# A nanobody against L-fucose mutarotase, edit by edit

A tryptophan sits in a loop of L-fucose mutarotase from unclassified Acidobacteriota, its broad ring beside a helical surface of mixed charged and hydrophobic residues. This site is the target for our binder, a 123-residue nanobody. Every structure and every effect on binding here is computed rather than measured.

Target sequence: MTRSVLTMDLKDDPAVIAAYRDHHKRVWPEVLQSLRRAGIRQMEIYLLERRLVMVVETDGIDFRHAFAAHVSSHPRVAEWESLMKSMQAPPPGGSDGGWWTEMQPIFQLEVVDEPITETAPRR

Starting nanobody: ELQLVESGGGLVQAGGSLTVSCAASGFLGNIYFMGWSRQAPGKERELVAAIFSDGGMPYADTVKGRFTISRDNAKNTLYLQMNSLKPEDTAMYYCAALKIVPTELENVVIIYWGQGTQVTVSG

Predicted structure:
């Protein structure tokens, strides 16, 4: 499972932000089906004020490949992406009119419990 | 209007190599990726490889290590070099380009497709 974290901003307008949230209450069926067929296993989008963060998992597939396959899969998906871009704005470090900007991981905690063995005397 | 014309398909023996080309003409601005998709009889269209405007080149897992995508900017031609071909690679190969076209009101996502070139792998 490959995890990618991406960011995008919304236009700084309360009505646009509210509309964006509302569209994600019922994402078009063609979009959902296309995401699954493109190899996207999980996708979460988080919002703080106008800042979006997407966390996506693919089954060993490069996210950019999955996304390119997704947006080229169906005319309704391209229409959905045009609608999304009408509400979006480039984040800091992002490209004008570009895709979501991939964020770099800078820290990862991995907790590994050591096995406890009954054969290890404490003496 | 962007036009895409594929060429270079044909019949090839398993284990062989083939290069397909996609000549792009018309207005070439605002292209965010170009790529190759393929469709075998009775199957859905599958993105094989893409080149993004920032140089990213994702591949489908089924072709990694065997296929190489490239672009000649002087000729406005996209290539797919296919090595170690298998009968399963038999398909119609389509060139695609995704544009994000700015308008006065919003950015519009548009997908352009070529007519396809047939690749048949025997043996």
């Amino acid at each position: 499972m490959t995890r990618s974290v991406l960011t995008m901003d919304l236009k700084d307008d309360p009505a646009v932000i509210a509309a964006y949230r509302d569209h994600h209450k019922r994402v078009w069926p063609e979009v959902l089906q296309s995401l699954r067929r493109a190899g996207i296993r999980q996708m979460e989008i988080y919002l703080l004020e106008r800042r979006l963060v997407m966390v996506v998992e693919t089954d060993g597939i490069d996210f950019r490949h999955a996304f390119a396959a997704h947006v080229s899969s169906h005319p309704r998906v391209a229409e959905w992406e045009s609608l999304m871009k009408s509400m979006q704005a480039p984040p800091p470090g992002g490209s004008d009119g570009g895709w979501w900007t991939e964020m770099q991981p800078i820290f990862q905690l991995e907790v590994v419990d050591e096995p406890i063995t009954e054969t290890a005397p404490r003496r | 209007e962007l036009q895409l014309v594929e060429s270079g398909g044909g019949l090839v023996q398993a284990g062989g190599s083939l290069t397909v080309s996609c000549a792009a003409s018309g207005f070439l601005g605002n292209i965010y990726f170009m790529g190759w998709s393929r469709q075998a009889p009775g199957k859905e269209r599958e993105l094989v490889a893409a080149i993004f405007s920032d140089g990213g080149m994702p591949y489908a897992d089924t072709v990694k290590g065997r296929f190489t995508i490239s672009r000649d900017n002087a000729k406005n031609t996209l290539y797919l070099q296919m090595n170690s071909l298998k009968p399963e690679d038999t398909a119609m190969y389509y060139c695609a380009a995704l544009k994000i076209v700015p308008t006065e009101l919003e950015n519009v996502v548009i997908i352009y497709w070529g007519q396809g070139t047939q690749v048949t792998v025997s043996g």

Numbering runs sequentially along each chain, without an antibody scheme. Each candidate makes one edit to the baseline, the best design so far.

## CDR2, CDR3 and the helical face

The binder's Pro58, in CDR2, rests against target Asp62, Arg64 and His65. Would swapping the baseline for Pro58Arg improve binding?

Prediction: No, a large setback. No reliable pose emerges. A long, positive side chain probably fits poorly beside Arg64, and proline's rigidity is lost.

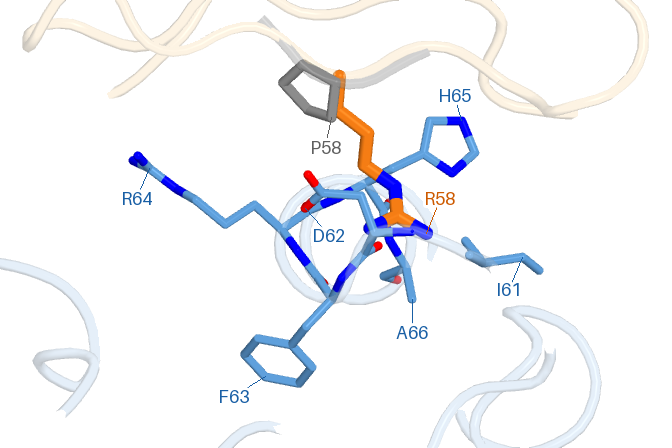
Pro58Arg overlaid on the baseline pose, with the old side chain gray, the new one orange and target residues, including Asp62, Arg64 and His65, blue. These views use one predicted model apiece and draw its polar contacts as dashes; the discussion ignores those that don't recur across predictions.

In CDR3, Ile111 touches target Ser72. Is Ile111Gln likely to gain or lose affinity?

Prediction: Likely to lose it. The nanobody's placement becomes uncertain, suggesting that this spot prefers nonpolar packing to a flexible amide.

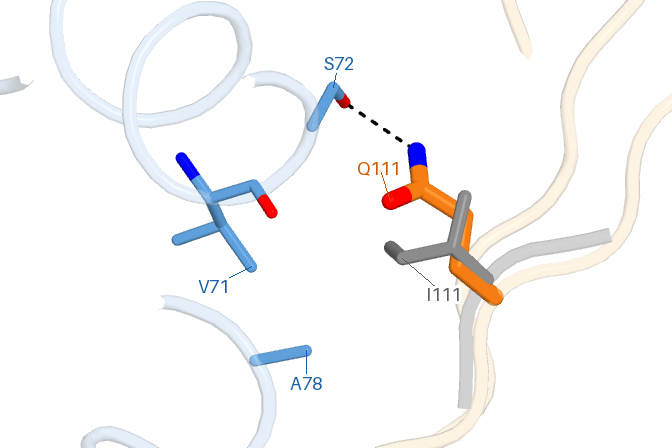
Ile111Gln beside target Val71, Ser72 and Ala78.

Phe52 of CDR2 lies against target Arg64, Ala68 and Trp99. Where does Phe52Gly stand relative to the baseline?

Prediction: Far behind, with no dependable pose. Removing the ring probably leaves a gap in the interface.

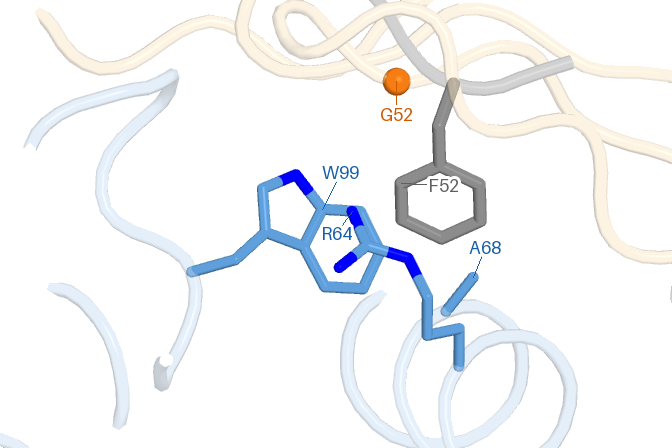
Phe52Gly with target Arg64, Ala68 and Trp99.

## CDR3 around target Ser82 and Lys85

The binder's Val109 contacts target Glu81 and Lys85 and makes a backbone hydrogen bond to Ser82. Would Val109Asn make a poorer binder?

Prediction: Yes, a much poorer one. The complex cannot be modelled with confidence. Asparagine is close to valine in size, so polarity or lost branching is the likely problem.

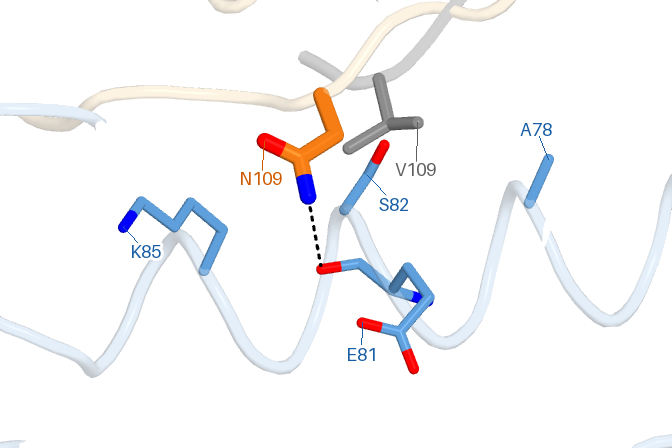
Val109Asn among target Ala78, Glu81, Ser82 and Lys85.

Ile100 of CDR3 meets target Lys85 and Gly97. What is the verdict on Ile100Phe?

Prediction: Neutral, so isoleucine stays. The ring keeps both contacts and adds target Gly98 and Trp99, while binder Glu106 leaves target Ser86. Extra bulk here seems to bring no net benefit.

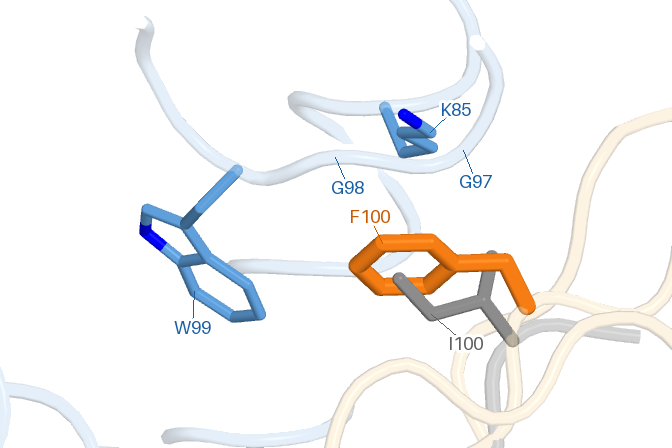
Ile100Phe with target Lys85, Gly97, Gly98 and Trp99.

The binder's Val108 only grazes target Ser82. Is Val108Tyr one to keep, cut or shrug at?

Prediction: Keep; binding improves greatly, and this becomes the baseline. Tyrosine lies against target Ser82, Lys85 and Ser86, with a backbone hydrogen bond to Ser82. Binder Pro102 gains target Asp96, though Glu106 loses Ser86 and Val109 loses Lys85. The ring plausibly covers surface that valine cannot reach.

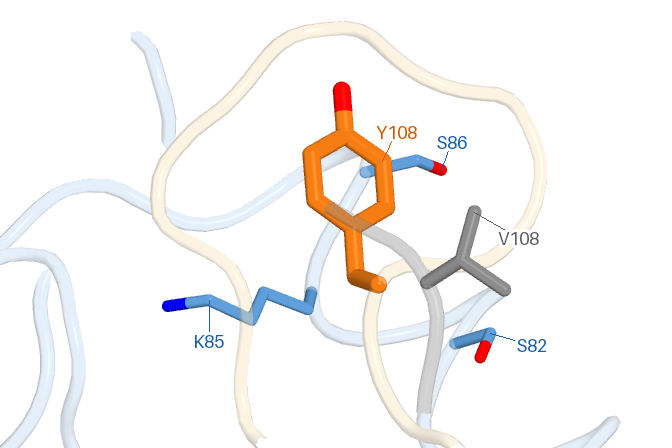
Val108Tyr beside target Ser82, Lys85 and Ser86.

Tyr108 now spans those three target residues. Would trading the baseline for Tyr108Arg improve binding?

Prediction: No, a setback. Arginine merely brushes Ser82. Binder Val109 regains Lys85, but Tyr32 and Phe52 lose target Phe67, and Pro102 loses Asp96. Length apparently cannot replace a flat ring.

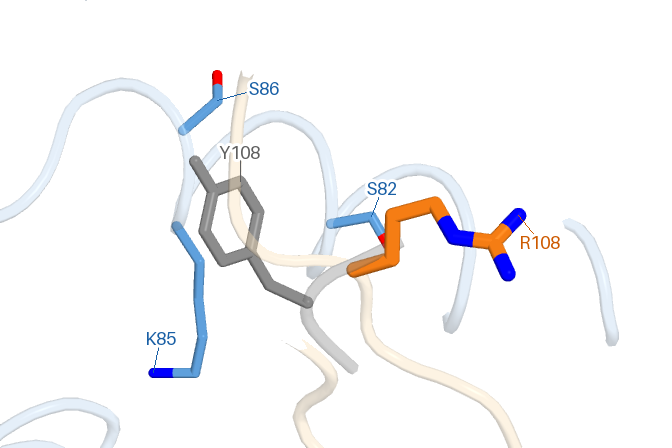
Tyr108Arg beside target Ser82, Lys85 and Ser86.

Pro102 of CDR3 leans on target Asp96. Should Pro102Gly gain or lose affinity?

Prediction: Likely to lose it. Glycine makes no lasting contact, binder Ile100 loses target Gly98, and Tyr108 loses its packing against Ser82 and Lys85. Proline may help hold CDR3 in shape.

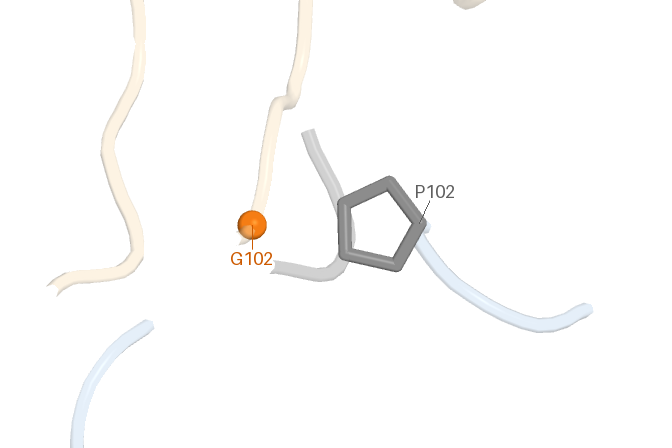
Pro102Gly, with the old binder overlaid on the new pose and no target residue close enough to draw.

In this baseline, Val109 nestles against target Glu81 and Ser82, retaining its backbone hydrogen bond. Where does Val109Trp stand?

Prediction: Far behind the baseline. No convincing pose is found, probably because tryptophan is too large for valine's space.

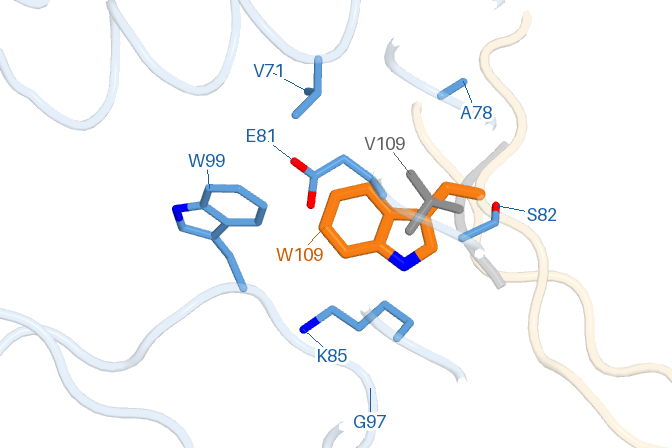
Val109Trp with target residues including Glu81, Ser82, Lys85 and Trp99.

Suppose that same valine, against Glu81 and Ser82, takes the edit Val109Asn, now alongside Tyr108. Is the binder poorer?

Prediction: Yes, far poorer. Asparagine finds no stable contact and the pose shifts. Binder Ala60 loses its backbone hydrogen bond to target His65, and Ile100 loses Gly97 and Gly98. Tyr108 apparently cannot compensate for the missing valine.

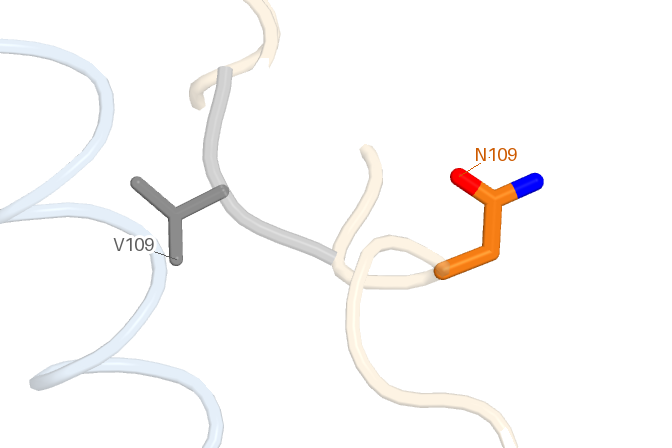
Val109Asn, with the old binder overlaid on the new pose and no target residue within drawing range.

## Small side chains facing the helices

Ala50 of CDR2 makes only glancing contact with target Ala68. What is the verdict on Ala50Gly?

Prediction: Strongly detrimental, leaving no trustworthy pose. So faint a contact does not explain the loss; the methyl group may support the nanobody's own structure.

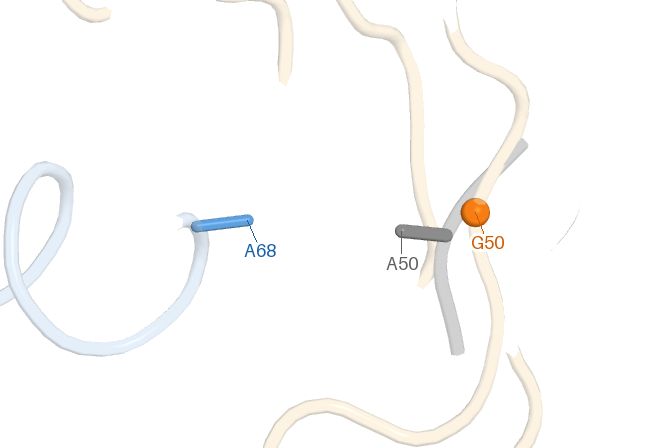
Ala50Gly near target Ala68.

Back at target Glu81 and Ser82, which binder Val109 touches, is Val109Asp one to keep, cut or shrug at?

Prediction: Cut; binding worsens sharply. The binding geometry is unresolved. Repulsion from Glu81 may contribute, but the asparagine and tryptophan candidates suggest a broader need for a compact, nonpolar residue.

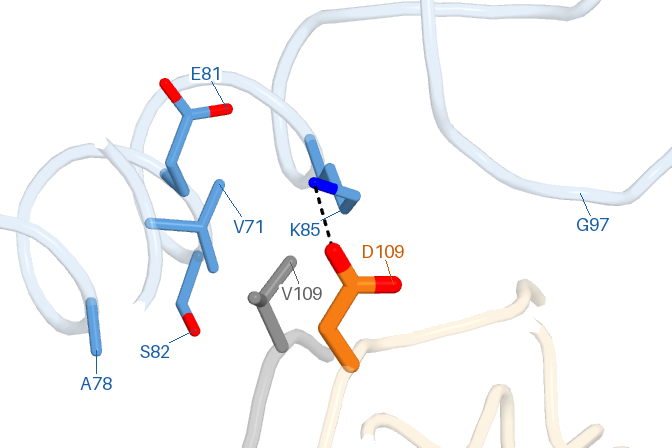
Val109Asp with target residues including Glu81, Ser82 and Lys85.

## Around target Phe67 and the Trp99 loop

Tyr32 of CDR1 sits against target Phe67, Gly98 and Trp99. Would Tyr32Arg improve on the baseline?

Prediction: No, a setback. Arginine touches target Gly97 and Trp99 and hydrogen bonds to the Gly97 backbone, but gives up Phe67. Binder Phe52 trades Phe67 for Trp99, Ile100 loses Gly98, and Pro102 loses Asp96. The lost packing probably outweighs the new bond.

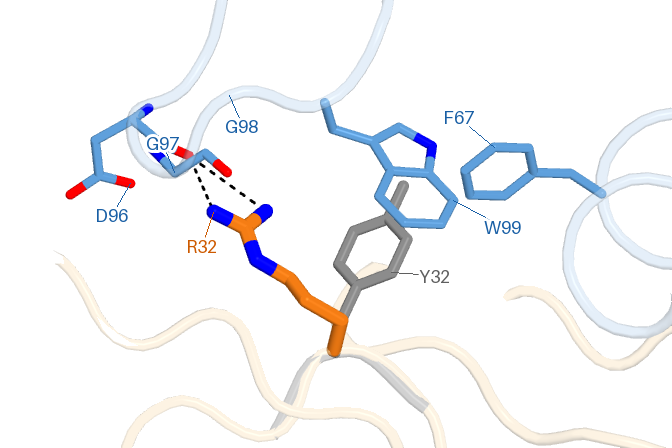
Tyr32Arg with target Phe67 and the loop from Asp96 to Trp99.

The binder's Leu98 contacts target Phe67 and Val71. Is Leu98Asp likely to gain or lose affinity?

Prediction: Likely to lose a great deal. The nanobody cannot be placed reliably. Burying a charge against two hydrophobic side chains is probably too costly.

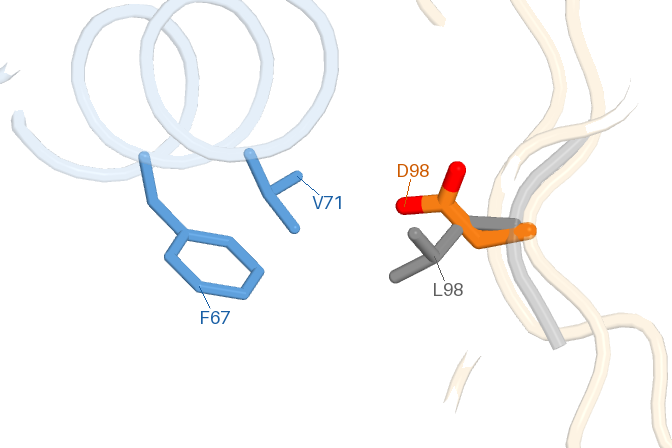
Leu98Asp overlaid on the baseline pose, beside target Phe67 and Val71.

The binder's Ile100 now touches target Lys85, Gly97, Gly98 and Trp99. Where does Ile100Asn stand?

Prediction: Ahead, and it becomes the baseline. Asparagine keeps Lys85 and Trp99 and hydrogen bonds to the Gly97 backbone. Binder Leu98 and Val109 gain Trp99, and Val109 regains Lys85, while Pro102 loses Asp96 and Tyr108 stops packing against Ser82 and Lys85. The amide likely suits the accessible backbone at glycine, offering a bond that isoleucine and phenylalanine side chains cannot.

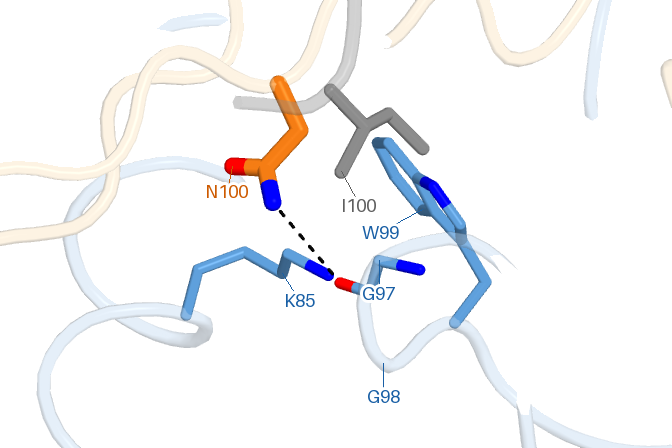
Ile100Asn with target Lys85, Gly97, Gly98 and Trp99.

## The edge of CDR2

The binder's Met57 has no consistent contact with the target. Would Met57Lys make a poorer binder?

Prediction: No, about as good as before, so methionine stays. Lysine finds no regular partner either, suggesting that this position faces solvent.

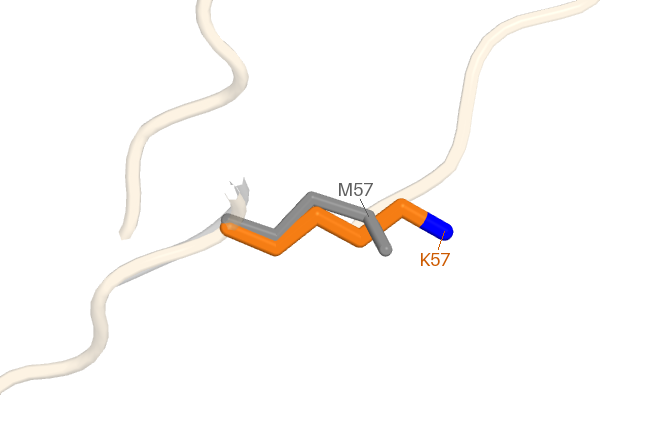
Met57Lys, with no target residue near enough to draw.

## The whole interface

The best design carries Val108Tyr and Ile100Asn. It is predicted to bind far better than the start, with moderate confidence in the modelled interface.

Final sequence: ELQLVESGGGLVQAGGSLTVSCAASGFLGNIYFMGWSRQAPGKERELVAAIFSDGGMPYADTVKGRFTISRDNAKNTLYLQMNSLKPEDTAMYYCAALKNVPTELENYVIIYWGQGTQVTVSG

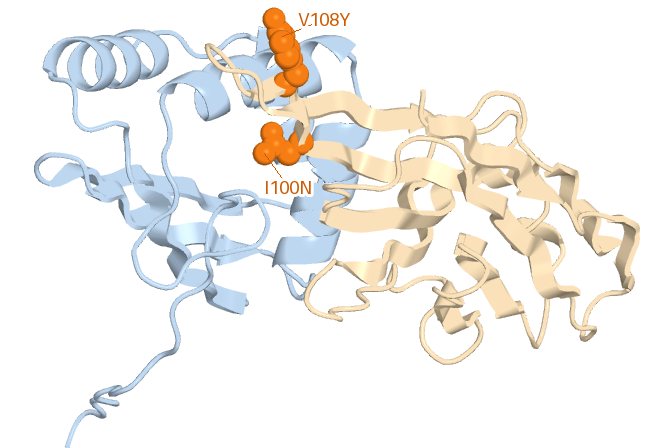
The final complex, with the target pale blue, the binder pale orange and the Val108Tyr and Ile100Asn side chains as orange spheres.

The predictions favor hydrophobic packing across the target's Arg64 to Ser72 stretch and Trp99: aromatic rings at binder positions 32 and 52, proline at 58, and aliphatic side chains at 98 and 111. Binder Phe33, Leu47 and Trp113 add packing, and Glu44 and Asp54 form salt bridges with target Arg37 and Arg64, though no candidate tests these.

Elsewhere in CDR3, they favor compact valine at 109, a small hydrogen bonding amide at 100, and tyrosine at 108, although the final contacts do not explain that tyrosine's advantage. They disfavor glycine at 50, 52 or 102, arginine at 32, 58 or 108, polar replacements at 98, 109 or 111, and a bulky ring at 109.